The binder covers a mostly helical surface of a bacterial 4a-hydroxytetrahydrobiopterin dehydratase, where nonpolar side chains lie among charged and polar ones. It is a nanobody of 120 residues, numbered sequentially along the chain rather than by an antibody scheme.

Target sequence: MEPWQETKNGLVKVFKLRNFLKAIDFVNDVAKIAEAQKHHPDILLHSYNQVKITSITHEEGEITCKDYDLAKEIDLLLQK

Starting binder: QVQLQESGGGLVQPGGSLRLSCAASGSFRSIFLMGWYRQAPGKQREQVATIGSFGHTAYADSVKGRFTISRDNAKNTVYLQMNSLKPEDTAVYYCNALALLLSGSLEDSWGQGTQVTVSS

Predicted complex (target, then binder):
Amino acid sequence: MEPWQETKNGLVKVFKLRNFLKAIDFVNDVAKIAEAQKHHPDILLHSYNQVKITSITHEEGEITCKDYDLAKEIDLLLQK
Amino acid sequence: QVQLQESGGGLVQPGGSLRLSCAASGSFRSIFLMGWYRQAPGKQREQVATIGSFGHTAYADSVKGRFTISRDNAKNTVYLQMNSLKPEDTAVYYCNALALLLSGSLEDSWGQGTQVTVSS
Repeated sequence: MEPWQETKNGLVKVFKLRNFLKAIDFVNDVAKIAEAQKHHPDILLHSYNQVKITSITHEEGEITCKDYDLAKEIDLLLQK
Repeated sequence: QVQLQESGGGLVQPGGSLRLSCAASGSFRSIFLMGWYRQAPGKQREQVATIGSFGHTAYADSVKGRFTISRDNAKNTVYLQMNSLKPEDTAVYYCNALALLLSGSLEDSWGQGTQVTVSS
């Protein structure tokens, strides 16, 4: 499992799913987690089965614990 | 699946306190979020307080400073300490949880509700 990377635009990770429908399922699951946490990442589905997640705390203009906690919960979606 | 059991509701005078509890049971890998919502007669259900698995909380403006949410992960139980209760807090309070099931699916589960009545 690749680690999340800190960038100037936020905490970033690209997920590669088995196919397009699984990528869509993953996006919907991320959306449920984000809505429940009232903290929403940028989500980009590209190249069929790749989903790029970027999380930053806009009101602070930086990465905060909210972003790291969201990232941890997103990683749980794909653990066995 | 996930079952939620609420307790602690009742009748209390204005200015009083109550503590709600909600225990989760059943089959799941983890619970991402637990919280309380409330619904008064003739009104829409509204969020009261939520708490994530890492302790991040959110409160409705109407209850900030008066209500405190907490969570015991070992017991899969969430608590709502309600202080300085007002008649406007009268409602049925529902426990809610977002859980990752053993199947890998997410489940948004609700309790049966517990009545809180604040009246002199």

None of these binders has been made or assayed, so every structure and outcome is a prediction. Each step mutates the parent, meaning the best design so far, and is compared with it.

## Step 1: L100F

L100F is predicted to make binding weaker. In the parent, this CDR3 leucine rests against the target's L76. Phenylalanine is also nonpolar, but larger and flatter, and with it the complex cannot be modelled reliably. Shape may be the problem, and leucine stays.

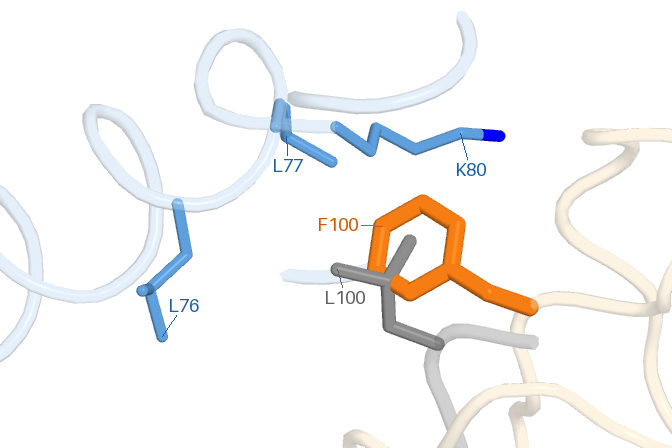
L100F near target L76, L77 and K80, with the old side chain gray, the new one orange and target residues blue. In every panel, a dashed line is a polar contact in that particular model; the text follows the consensus of the predictions, so the two can differ.

## Step 2: L98F

The predicted effect of L98F on binding is negative. L98, also in CDR3, only grazes target K32 and A36. A bigger side chain might seem able to close that gap, but the variant has no dependable placement and is dropped.

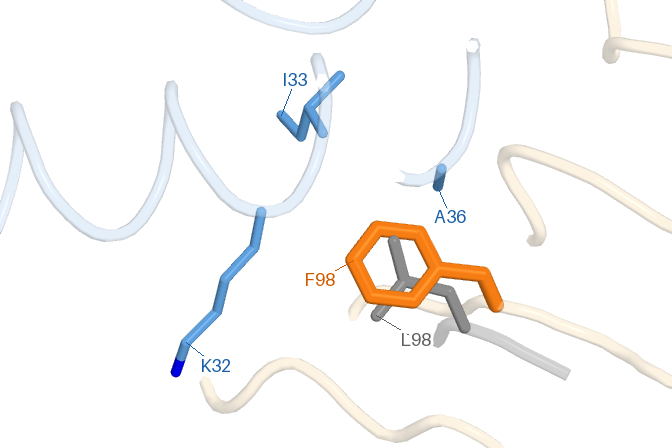
L98F beside target K32, I33 and A36.

## Step 3: S30R

Expected effect on affinity, S30R: strongly beneficial. The CDR1 serine hardly reaches target L76, whereas arginine lies against it, plausibly using the hydrocarbon stretch of its long side chain.

Other contacts shift too. Binder L33 gains target I33 and Q37, and framework Q47 hydrogen-bonds to the backbone of target A36. The binder loses hydrogen bonds from R29 to the Q79 backbone and from S53 to E73, along with F54's contact with D69. The benefit may therefore reflect a wider resettling. This design becomes the parent.

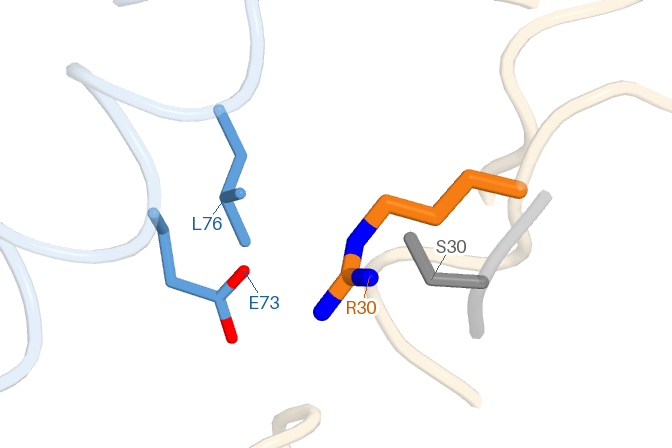
S30R near target E73 and L76.

## Step 4: G52Y

The G52Y form is predicted to grip the target far less tightly. This CDR2 glycine just brushes target Q37 and E73, and replacing it leaves the binding geometry uncertain. Tyrosine may crowd the site or disturb a loop shape that needs glycine. It is not kept.

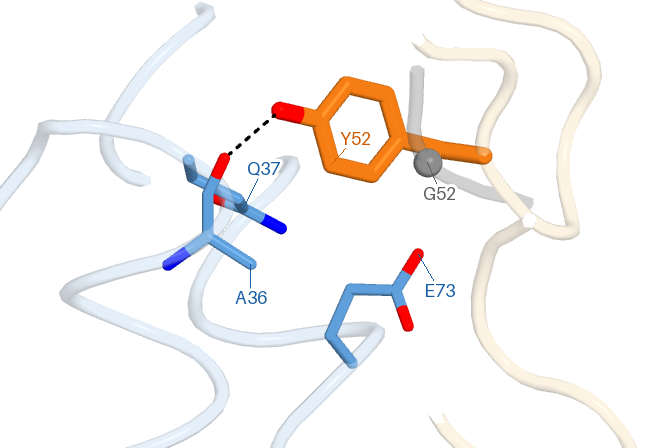
G52Y near target A36, Q37 and E73.

## Step 5: F54W

The binder bearing F54W is expected to engage the target much less tightly than the parent does. In CDR2, phenylalanine and tryptophan both lie against target K72, E73 and L76, so the contacts do not explain the loss. The larger ring system may fit less comfortably, and F54 stays.

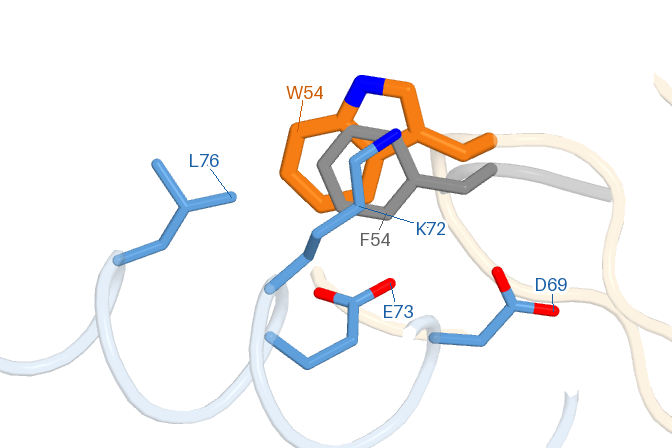
F54W among target D69, K72, E73 and L76.

## Step 6: L106Y

L106Y makes predicted binding much weaker. This CDR3 leucine nestles against target D29 and K32, and its backbone hydrogen-bonds to K32. Tyrosine yields no trustworthy model of the complex, perhaps because a rigid ring cannot occupy the same space. Leucine is retained.

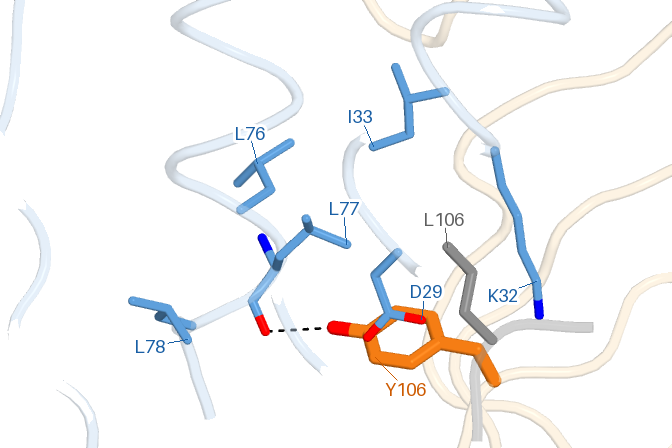
L106Y near target D29, K32, I33 and L77.

## Step 7: L33Y and A58H

The computed effect of L33Y with A58H on binding is positive. In CDR1, L33 touches target I33, A36 and Q37. Tyrosine gives up I33, reaches E73 and adds a hydrogen bond to Q37, which leucine's side chain cannot make. In CDR2, H58 meets target Q37 and K38, as alanine does.

Binder S53 also regains its hydrogen bond to E73, and binder H56 now touches that glutamate. The mutations arrive together, so neither can take the credit alone. Both pass into the new parent.

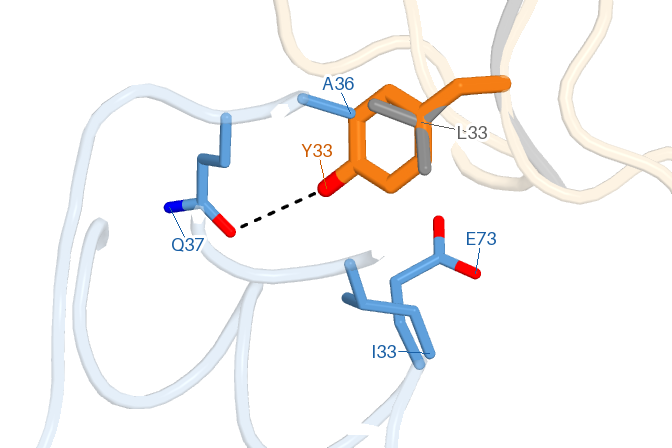
L33Y among target I33, A36, Q37 and E73.

## Step 8: H56R

Predicted effect on affinity, H56R: strongly detrimental. This CDR2 histidine sits against target Q37, D69 and E73. A positive charge looks attractive beside acidic residues, yet the arginine variant cannot be placed with confidence, and it is discarded.

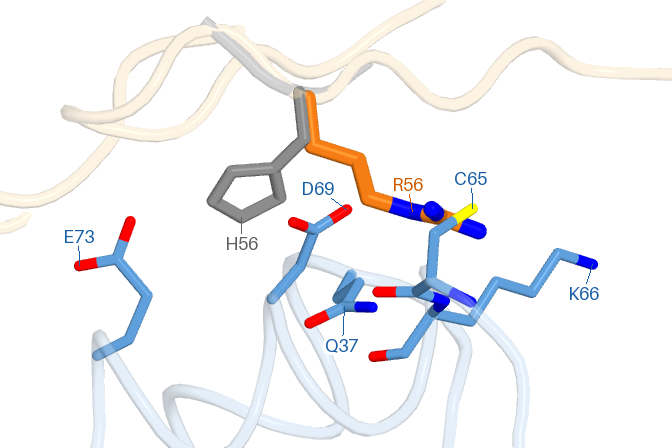
H56R laid onto the parent's pose, near target Q37, K66, D69 and E73.

## Step 9: L106G and E107D

The form carrying L106G and E107D is modelled as gripping the target far less tightly. L106's contacts with target D29, K32 and I33 and its backbone hydrogen bond to K32 give way to just a backbone bond to D29. Its neighbour E107 has no steady contact, and aspartate only skims K32.

Binder F32 also loses target I33, and binder Y33 loses its hydrogen bond to Q37. Removing the leucine side chain is a plausible cause, though it is not isolated here. Neither mutation is kept.

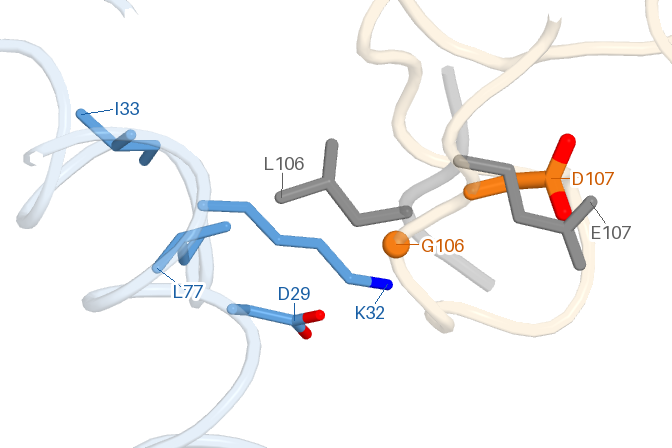
L106G and E107D near target D29, K32, I33 and L77.

## Step 10: Y33L and F54S

The binder bearing Y33L and F54S is predicted to engage the target much less tightly than the parent does. Leucine recovers target I33 but surrenders E73 and the hydrogen bond to Q37. Serine trades the ring's contacts with K72, E73 and L76 for a faint touch on D69 and E73. Binder H56 exchanges target E73 for K66. Either lost ring could matter, and the parent stands.

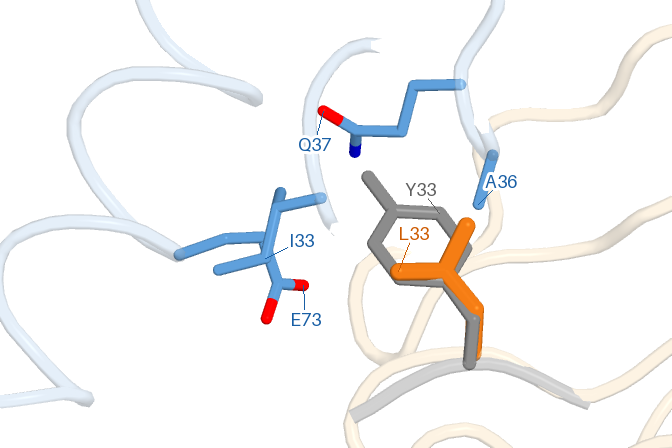
Y33L among target I33, A36, Q37 and E73.

## Step 11: F54P and L98I

Together, F54P and L98I are expected to make binding much weaker. In the parent, F54 covers target K72, E73 and L76, while L98 now lies against K32 and I33. The variant has no reliable binding geometry. Proline constrains the backbone and isoleucine branches close to it, so either could distort its loop. Both are dropped.

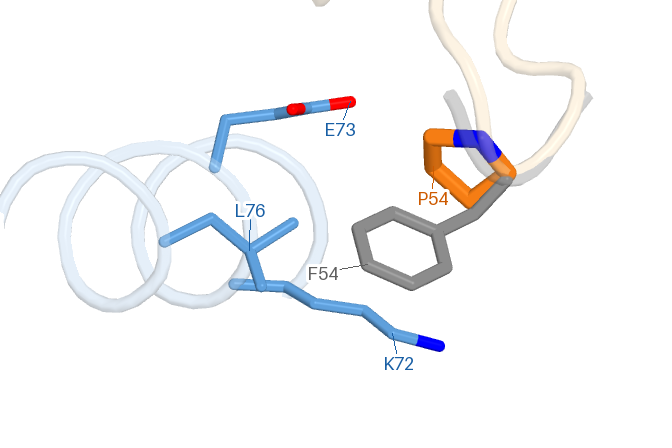
F54P near target K72, E73 and L76.

## Step 12: H56K

The predicted effect of H56K on binding is strongly negative. Like arginine, lysine leaves the complex uncertain. With both long cations faring badly, histidine's fit against target Q37, D69 and E73 probably depends on its compact ring more than on charge. H56 remains.

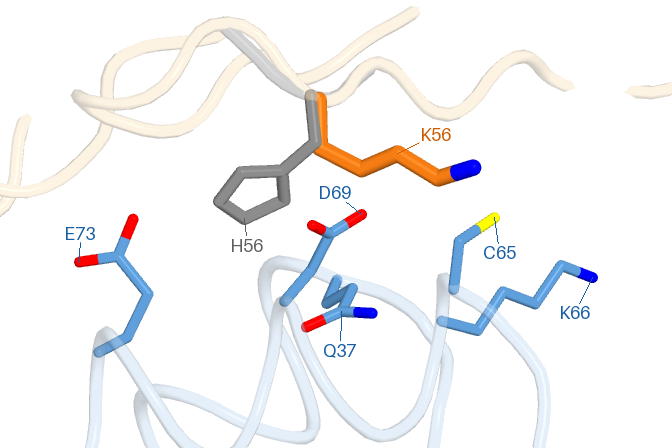
H56K laid onto the parent's pose, near target Q37, K66, D69 and E73.

## Step 13: F54I

Computed effect on affinity, F54I: detrimental. Isoleucine keeps target K72 and picks up D69, but loses E73 and L76. Nonpolar character alone seems insufficient without the reach of a flat ring, and the mutation is not adopted.

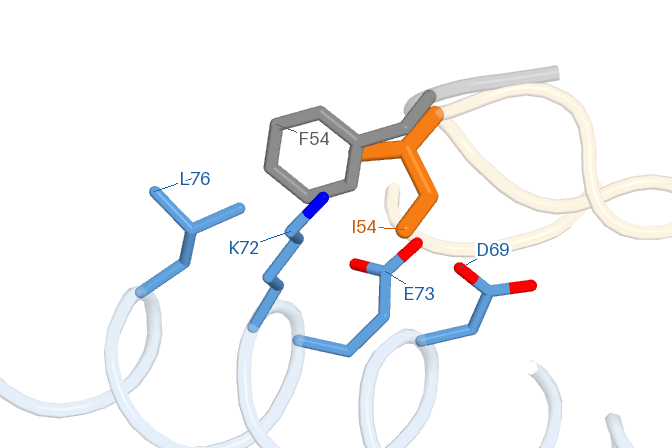
F54I among target D69, K72, E73 and L76.

## Step 14: Y33S

The Y33S form is predicted to grip the target less tightly. Serine scarcely reaches target A36 and loses Q37 and E73, including the hydrogen bond to Q37. Binder H56 also loses D69 and E73 while gaining K66. A hydroxyl apparently needs the ring to carry it to its partner, so tyrosine stays.

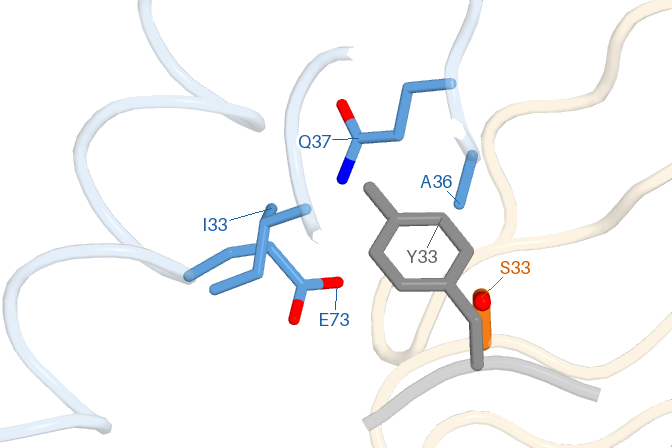
Y33S near target I33, A36, Q37 and E73.

## Step 15: L100I

The binder bearing L100I is expected to engage the target about as tightly as the parent does. By now L100 makes no steady contact, and isoleucine merely grazes target L77. A swap of equal size at the margin seems to matter little, and the parent is unchanged.

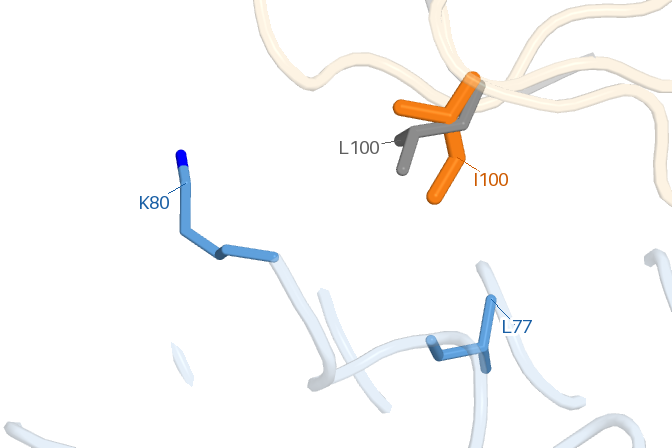
L100I near target L77 and K80.

## Step 16: L98W

L98W makes predicted binding much weaker. Leucine fits against target K32 and I33, while tryptophan gives no dependable model. Together with L98F, this suggests there is too little room for an aromatic ring. L98 is retained.

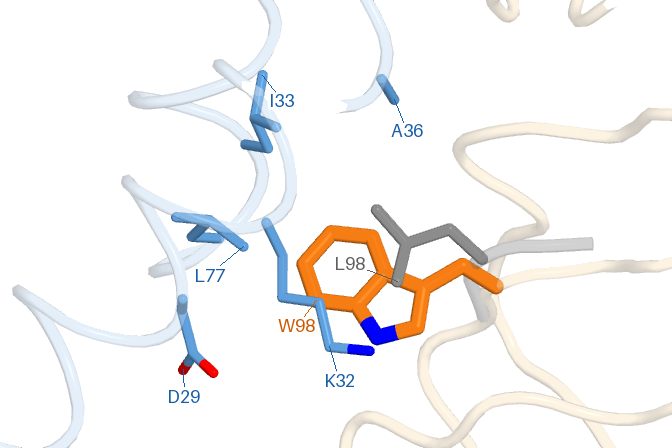
L98W near target D29, K32, I33 and A36.

## Step 17: F54Y

The modelled effect of F54Y on binding is positive. Tyrosine keeps target K72 and L76, loses E73 and shows no new hydrogen bond, so the contacts do not account for the gain. It may preserve the favoured ring shape while offering a more polar tip to charged surroundings. The mutation is kept.

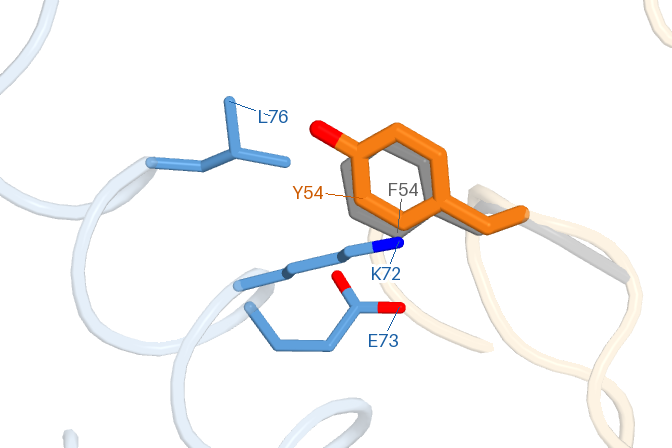
F54Y beside target K72, E73 and L76.

## The resulting design

The best design carries S30R, L33Y, F54Y and A58H. Its interface is modelled with confidence, and its predicted binding is far stronger than that of the starting binder.

Final binder: QVQLQESGGGLVQPGGSLRLSCAASGSFRRIFYMGWYRQAPGKQREQVATIGSYGHTHYADSVKGRFTISRDNAKNTVYLQMNSLKPEDTAVYYCNALALLLSGSLEDSWGQGTQVTVSS

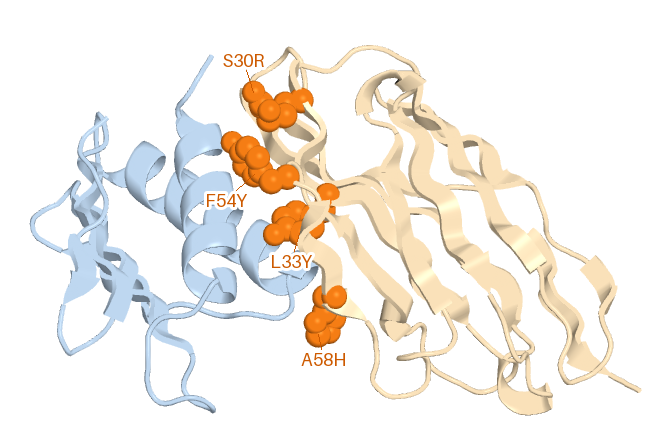
The final complex, with the target pale blue, the binder pale orange and the side chains that differ from the start as orange spheres.

On the target helix bearing K72, E73 and L76, the predictions favour a long arginine at binder position 30 against L76, and a single aromatic ring at 54, preferably tyrosine. Binder F32 bridges the helices, touching target I33, E73, L76 and L77.

Around target Q37 and E73, they favour compact or precisely placed polar groups. Binder Y33 hydrogen-bonds to Q37, binder S53 and H56 hydrogen-bond to E73, and H58 rests against Q37 and K38. Binder Q47 and T50 bond to the backbone of target A36. Near target K32 and I33, leucine is preferred at binder positions 98 and 106, while position 100 accepts leucine or isoleucine.

The predictions argue against aromatic bulk at binder positions 52, 98, 100 and 106, tryptophan or isoleucine at 54, serine at 33, and long positive side chains at 56, however inviting the nearby acidic residues look.